# Editing a nanobody against a bacterial YcfA-like protein

The starting design was a 123-residue nanobody (VHH) modelled on a bacterial YcfA-like protein.

Target: MWYYNFVTKRQKRLEKVRNNPKNVRFEELDQLLLEFGFKRRQPRSGSSHFIYIRGQLRLTIPMNRPHLREVYVKSVVKLLDEIENE

Starting nanobody: QVQLVESGGGLAKPGGSLRLSCVATGTINGTYYSGWYRQAPGKDRELVAEIEPGPEIEYADSVKGRFTISRDDAKNAVYLQMSDLKSEDTAVYYCNIDLPLRGVPFAIFLSYWGQGTRVTVSS

Predicted structure:
């Protein structure tokens, strides 16, 4: 039950982000990346971006409010789709 | 394909200095991150210093004012000047370069690491 519920929640979150990439808040993408096994590295003081590490992969995501820039969201979704299918 | 070769580690006394060097083999084009990390026995690897593409530099709080990172693009080299060394600086130091992942144009990099160079600071 717990494992099934975790996978279902992650899949639903990815689908939500995929279907509406213009309206993704930082907190939504952050949660999704953590669920895919990325570790967030704390940015330096005054930095406007966050770093995520998973194996040899490094993501650098610029903070933007109220929503993240669509181009970064789409790139991350494409990467996460490749990870999920393999 | 990039290979990183570190040098300059060794034994130092408290208050001493060492200069670490890292030379990358292969072609490095475009935007990349370069830096130094360290790992003490029984601890996780931690960032020491990093140069970002927009040439901002980040230092761990524990080394600010004592360590200086620099980069020589003509030599494909990254340096860490270590001054006022303390026993807590004892660790294996790793050079790192993050290169853009081909085919994914934004925000995604592959990390390359050297084998590490040991720095021991003891009286």
């Amino acid at each position: 039950m717990w494992y099934y519920n975790f996978v279902t929640k992650r899949q639903k979150r990815l689908e939500k982000v995929r279907n509406n990439p213009k309206n993704v808040r930082f907190e939504e993408l952050d949660q999704l990346l953590l669920e895919f096994g990325f570790k967030r590295r704390q940015p330096r003081s005054g930095s406007s971006h966050f770093i995520y590490i998973r194996g040899q992969l490094r993501l650098t995501i610029p903070m933007n409010r109220p929503h993240l820039r669509e181009v970064y969201v789409k790139s991350v979704v494409k990467l996460l789709d490749e990870i999920e299918n393999e | 394909q990039v290979q990183l070769v570190e040098s300059g580690g060794g034994l130092a006394k408290p208050g001493g200095s060492l200069r670490l060097s890292c030379v990358a083999t292969g072609t490095i084009n475009g935007t990349y991150y370069s830096g130094w990390y360290r790992q003490a026995p029984g601890k996780d690897r931690e960032l020491v210093a990093e140069i970002e593409p927009g040439p901002e530099i980040e230092y761990a709080d524990s080394v600010k004012g004592r360590f200086t990172i620099s980069r020589d693009d003509a030599k494909n080299a990254v340096y860490l000047q270590m001054s006022d060394l303390k026993s807590e600086d004892t660790a294996v130091y790793y050079c790192n370069i993050d290169l853009p992942l081909r085919g994914v144009p934004f925000a995604i990099f592959l990390s390359y690491w050297g084998q590490g160079t040991r720095v021991t600071v003891s009286s």

Numbering runs sequentially along each chain, without an antibody scheme. All structures and outcomes here were computed, and none was confirmed by experiment.

The binder's CDR3 lay along a target strand, with Ala107, Phe109 and Ser111 making backbone hydrogen bonds to target Thr60, Arg58 and Gln56, respectively. Binder Phe106 and Ile108 reached a neighbouring helix, at Tyr72 and Leu79. Acidic residues in CDR2 and CDR3 paired with target Arg41, Arg44 and Arg58.

## Step 1: E52N+V104F

Grafting E52N+V104F onto the starting design improved its predicted grip. Binder Val104 had only grazed target Ser75, whereas Phe104 lay against Lys78, Leu79 and Glu82, and binder Gly103 and Phe106 gained backbone hydrogen bonds to that helix. In CDR2, Asn52 gave up the salt bridge to target Arg44, while binder Glu58 formed one.

The ring's greater reach is a plausible cause, although neither edit was tested alone. This became the current lead.

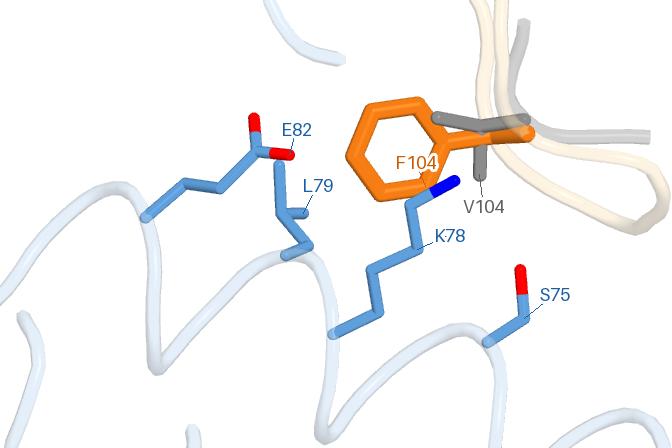
V104F beside target Ser75, Lys78, Leu79 and Glu82, with the old side chain gray, the new one orange and target residues blue. Only one of the repeated predictions is pictured each time, with dashes for its possible hydrogen bonds; a bond that most other predictions lack is treated as absent in the text.

## Step 2: Y59F+I108P

The Y59F+I108P variant was predicted to be a weaker binder than the current lead, and was dropped. Binder position 59 made no steady contact either way. Ile108 had bridged target Leu59 on the strand and Ser75 and Leu79 on the helix, while proline reached only Leu59. That lost packing is the likelier culprit.

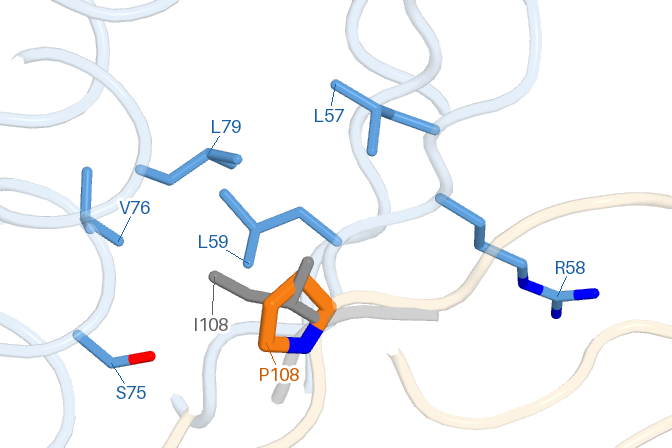
I108P with target Leu59, Ser75, Leu79 and their neighbours.

## Step 3: E58S

With E58S in the binder, computed affinity held about steady, so the lead stayed. Glu58 had rested against target Arg44 and formed a salt bridge with it, while the short serine hardly reached it. Binder Phe106 also lost its hydrogen bond to target Ser75. Apparently this charge pair added little.

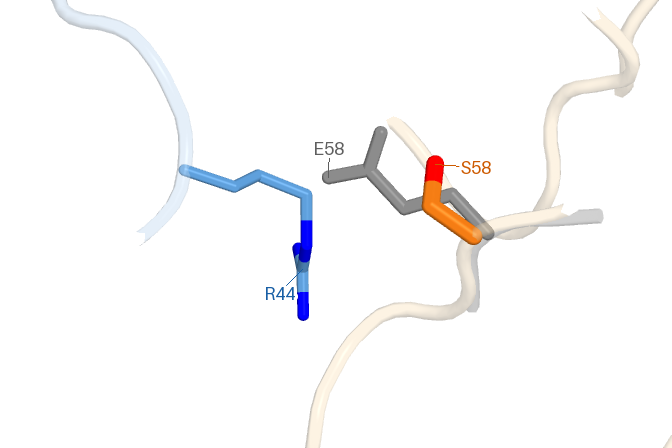
E58S beside target Arg44.

## Step 4: I108L

Predicted binding strength for I108L was far below the current lead's, and the edit was discarded. The model could not place this variant reliably, leaving no new contacts to compare. Leucine branches one carbon further out than isoleucine, so the space among target Leu59, Ser75 and Leu79 may be selective for shape as well as hydrophobicity.

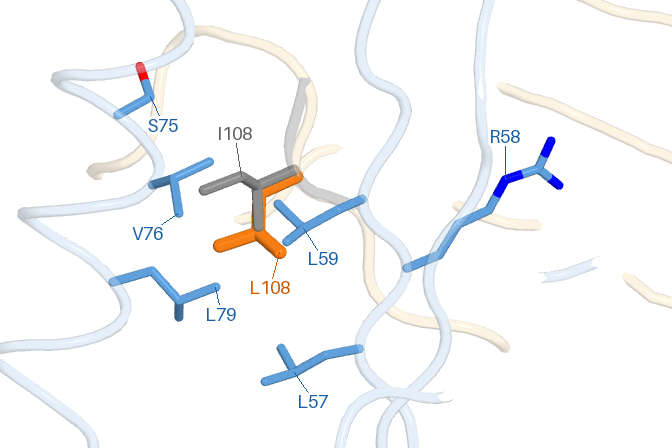
I108L with target Leu59, Ser75, Leu79 and nearby residues.

## Step 5: E58N

Introducing E58N gave essentially unchanged binding in the model, and it was not kept. Binder Asn58 made no lasting contact with target Arg44. Elsewhere, binder Leu110 picked up target Leu57, and Tyr37 lost its hydrogen bond to target Arg41. Again, the acid at position 58 looked dispensable.

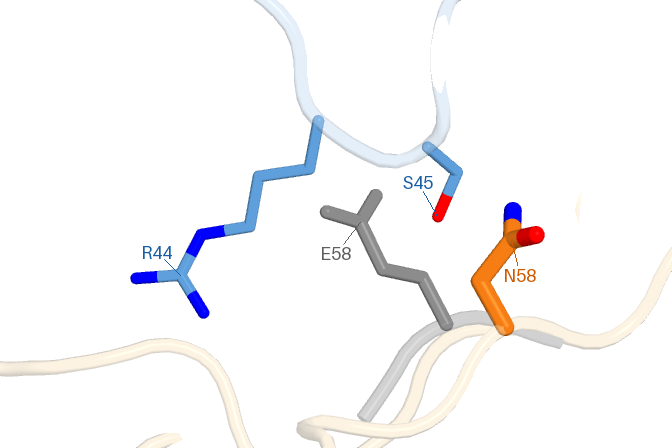
E58N near target Arg44 and Ser45.

## Step 6: F109W

F109W was expected to leave binding about as it was, so phenylalanine stayed. Both binder residues hydrogen-bonded backbone to backbone with target Arg58 and packed against it. The larger ring found no additional partner.

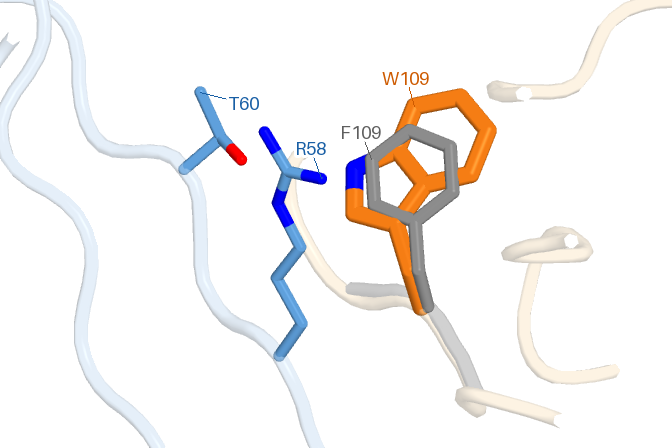
F109W beside target Arg58 and Thr60.

## Step 7: Y33R

Adding Y33R in CDR1 strengthened the modelled hold on the target. The contacts do not explain why. Like the tyrosine, binder Arg33 leaned on target Arg58, but it brought two positive charges close together. Binder Tyr37 also lost its hydrogen bond to target Arg41, and Asp98 its packing against Arg58.

Arginines can stack when nearby acids offset their charge, though that is only a guess here. Y33R joined the current lead.

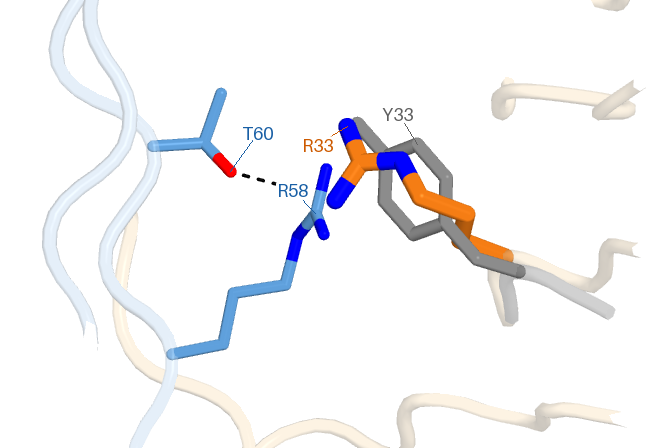
Y33R beside target Arg58 and Thr60.

## Step 8: F109Y

Modelled on the target, the F109Y variant seemed no different as a binder and was not adopted. Tyr109 preserved the backbone hydrogen bond to target Arg58, and its hydroxyl added no contact.

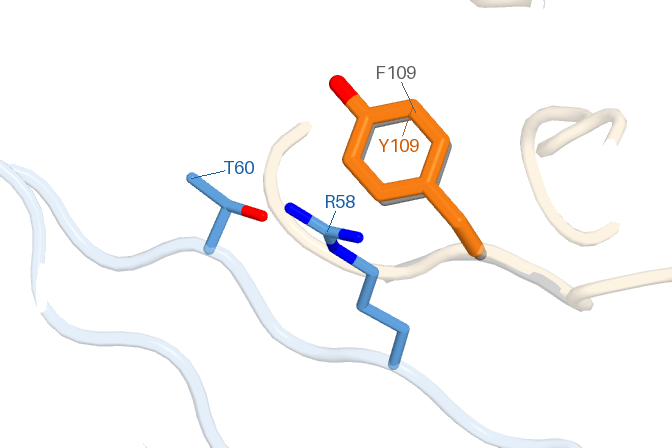
F109Y with target Arg58 and Thr60.

## Step 9: F106M+S111D

With F106M+S111D, predicted affinity fell, and the pair was dropped. Binder Met106 kept phenylalanine's contacts with target Val71, Tyr72 and Ser75. Asp111 retained the backbone pairing with target Gln56 and touched Arg58, but lost a further hydrogen bond to Gln56. Either that loss or a poorer fit from flexible methionine could be responsible.

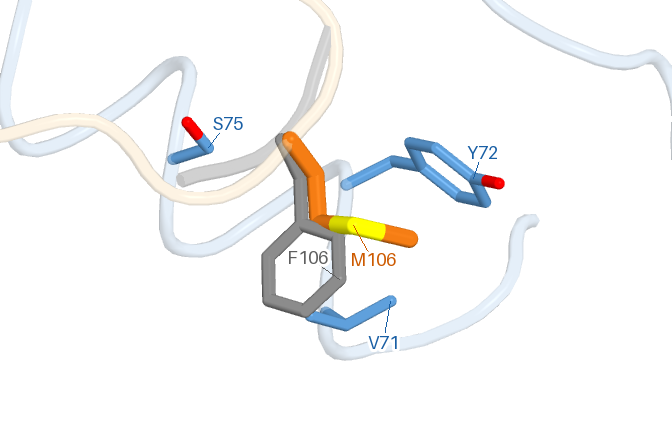
F106M against target Val71, Tyr72 and Ser75.

## Step 10: F106L+A107V

Computed binding strength for F106L+A107V came out below the current lead's, so neither edit was retained. Binder Leu106 only brushed target Tyr72 and lost Val71 and Ser75, while Val107 kept alanine's contacts with Thr60 and Tyr72. Binder Phe104 gained target Ser75, but Gly103 lost its hydrogen bond to Lys78. Poorer coverage of the helix is plausible, though the valine may also have contributed.

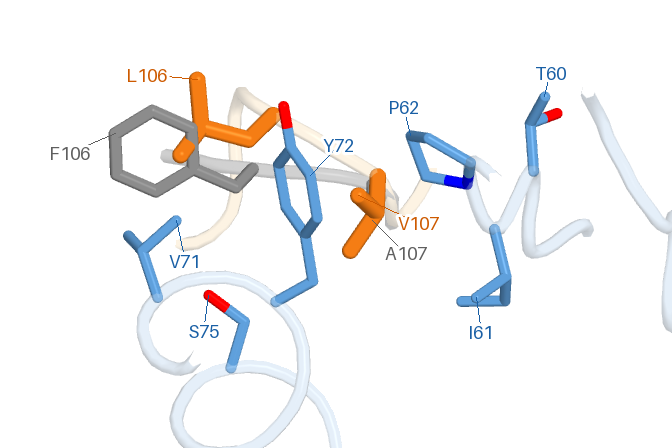
F106L and A107V among target Thr60, Val71, Tyr72 and Ser75.

## Step 11: F109L

Introducing F109L loosened binding in the model, and the lead stayed. Binder Leu109 held the backbone bond to target Arg58 and packed against it. However, binder Phe106 came away from target Val71 and Tyr72, while Phe104 and Pro105 settled on Ser75. Since tryptophan and tyrosine were tolerated, an aromatic ring at 109 may help position the loop.

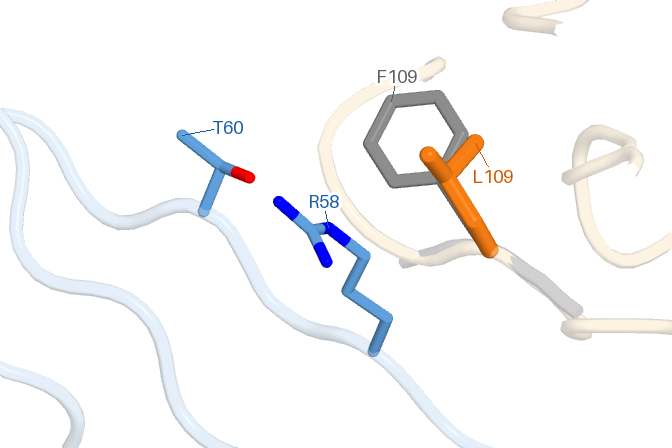
F109L beside target Arg58 and Thr60.

## Step 12: F104H+S111H

F104H+S111H was expected to weaken binding greatly and was discarded. Binder His104 still lay on target Lys78 and Leu79, but traded packing against Glu82 for a hydrogen bond. His111 kept the backbone pairing with target Gln56 and touched Arg58, while losing the extra bond to Gln56. Polar rings may suit these sites poorly, but their effects could not be separated.

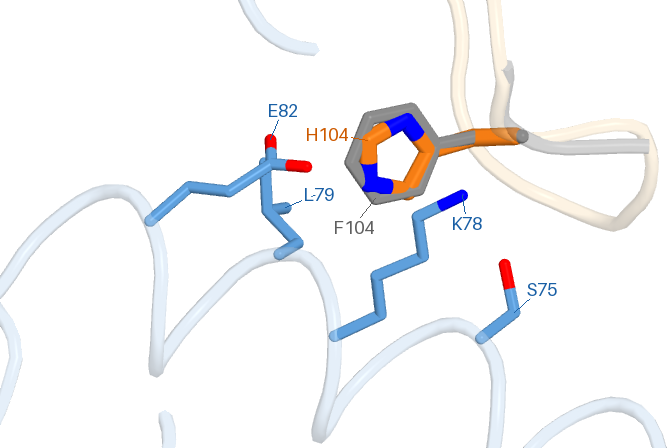
F104H with target Ser75, Lys78, Leu79 and Glu82.

## Step 13: E50Q+A107V

Grafting E50Q+A107V onto the current lead weakened its predicted grip, so both edits were dropped. In this lead, binder Glu50 had a salt bridge to target Arg44, whereas neutral Gln50 had no steady partner. Val107 kept alanine's contacts and added packing against target Thr60. The lost charge could explain the result, but A107V was also present in the decline at step 10.

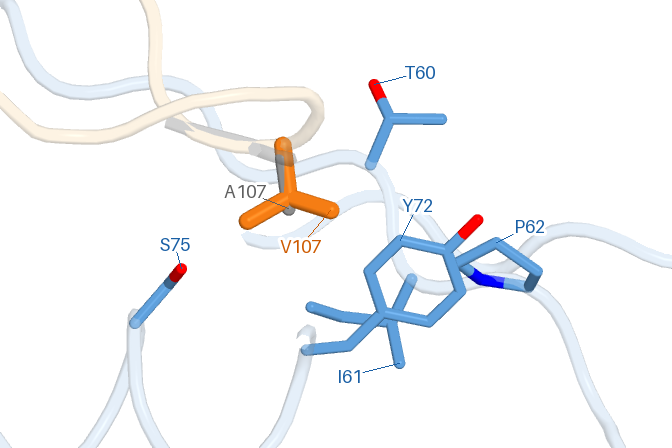
A107V near target Thr60, Ile61, Pro62 and Tyr72.

## Step 14: D98G

The D98G variant was a weaker binder in the model and was not kept. Glycine removed the salt bridge from binder Asp98 to target Arg58 and offered nothing in its place. That charge probably mattered, especially with binder Arg33 close to the same arginine, although glycine may also have made CDR3 floppier.

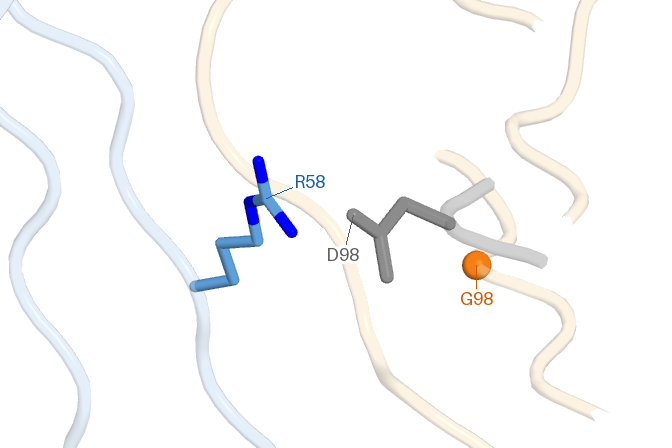
D98G beside target Arg58.

## Step 15: S111I

With S111I in the binder, predicted affinity rose sharply. Ile111 preserved serine's hydrogen bonds to target Gln56 and added packing against Ile53, Gln56, Leu57 and Arg58. In the framework, binder Tyr37 regained its bond to target Arg41 and met Ile53, while binder Asp44 formed a salt bridge with target Lys39.

Isoleucine favors strand conformations and probably covered nonpolar surface that serine had left exposed. This became the current lead.

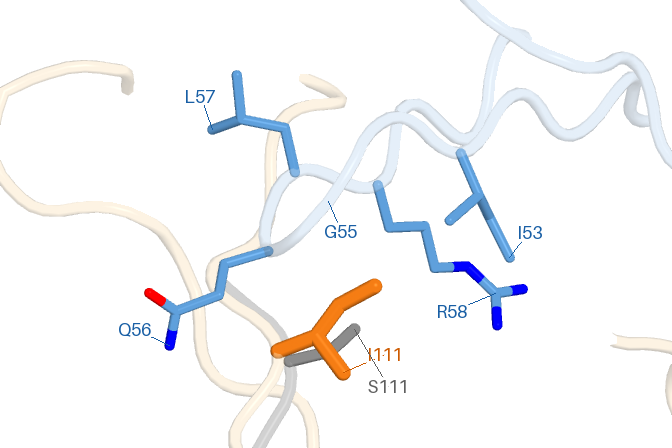
S111I against target Ile53, Gln56, Leu57 and Arg58.

## Step 16: A107T+I111S

Predicted binding strength for A107T+I111S was far below the current lead's, and the pair was discarded. Binder Thr107 kept alanine's contacts with target Thr60 and Tyr72. Ser111 retained only the backbone pairing with target Gln56, and the new framework contacts vanished. Undoing S111I probably explains much of the drop, leaving threonine's share unknown.

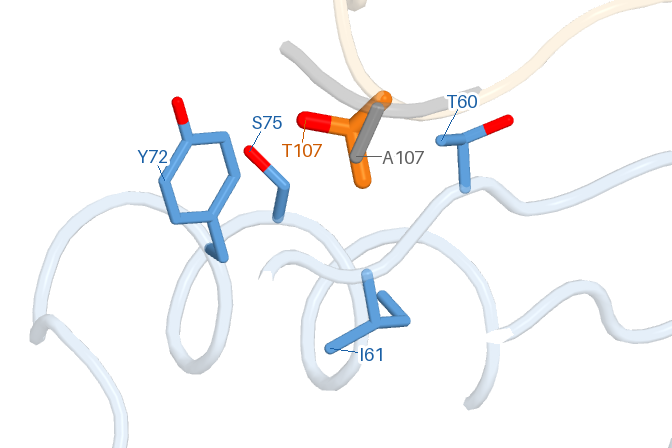
A107T near target Thr60, Ile61, Tyr72 and Ser75.

## The resulting design and what the target favors

The best design came from step 15 and carried Y33R+E52N+V104F+S111I. It had a confidently modelled interface and was predicted to bind far better than the start.

Final nanobody: QVQLVESGGGLAKPGGSLRLSCVATGTINGTYRSGWYRQAPGKDRELVAEINPGPEIEYADSVKGRFTISRDDAKNAVYLQMSDLKSEDTAVYYCNIDLPLRGFPFAIFLIYWGQGTRVTVSS

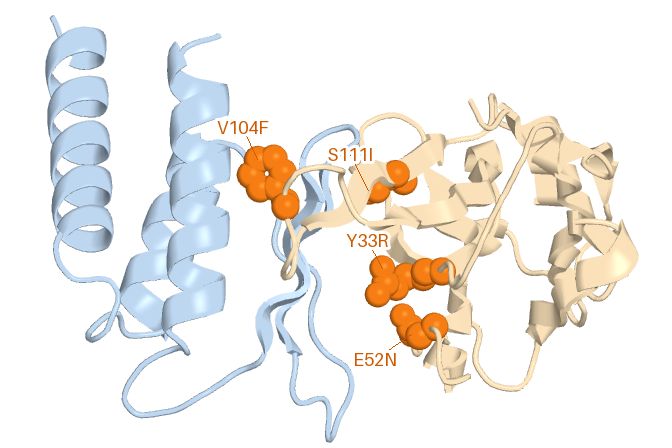
The whole final complex, with the target pale blue, the binder pale orange and side chains that differ from the start as orange spheres.

The predictions favor a CDR3 that pairs its backbone with the target strand from Gln56 to Thr60 and covers the adjacent surface with well-fitted hydrophobic side chains. The clearest preferences were isoleucine at binder 111, near target Ile53, and isoleucine at 108, between strand and helix. Position 109 accepted each aromatic tried. Phenylalanines at 104 and 106 and alanine at 107 also look worth keeping, though that evidence came from paired edits.

Around the target's arginines, the predictions favor Asp98, possibly Glu50, and Arg33 for reasons that remain unclear, while binder Glu58 was replaceable. They argue against leucine at 108 or 109, removing the acid at 98 and, less certainly, proline at 108 or polar residues at 104 and 111.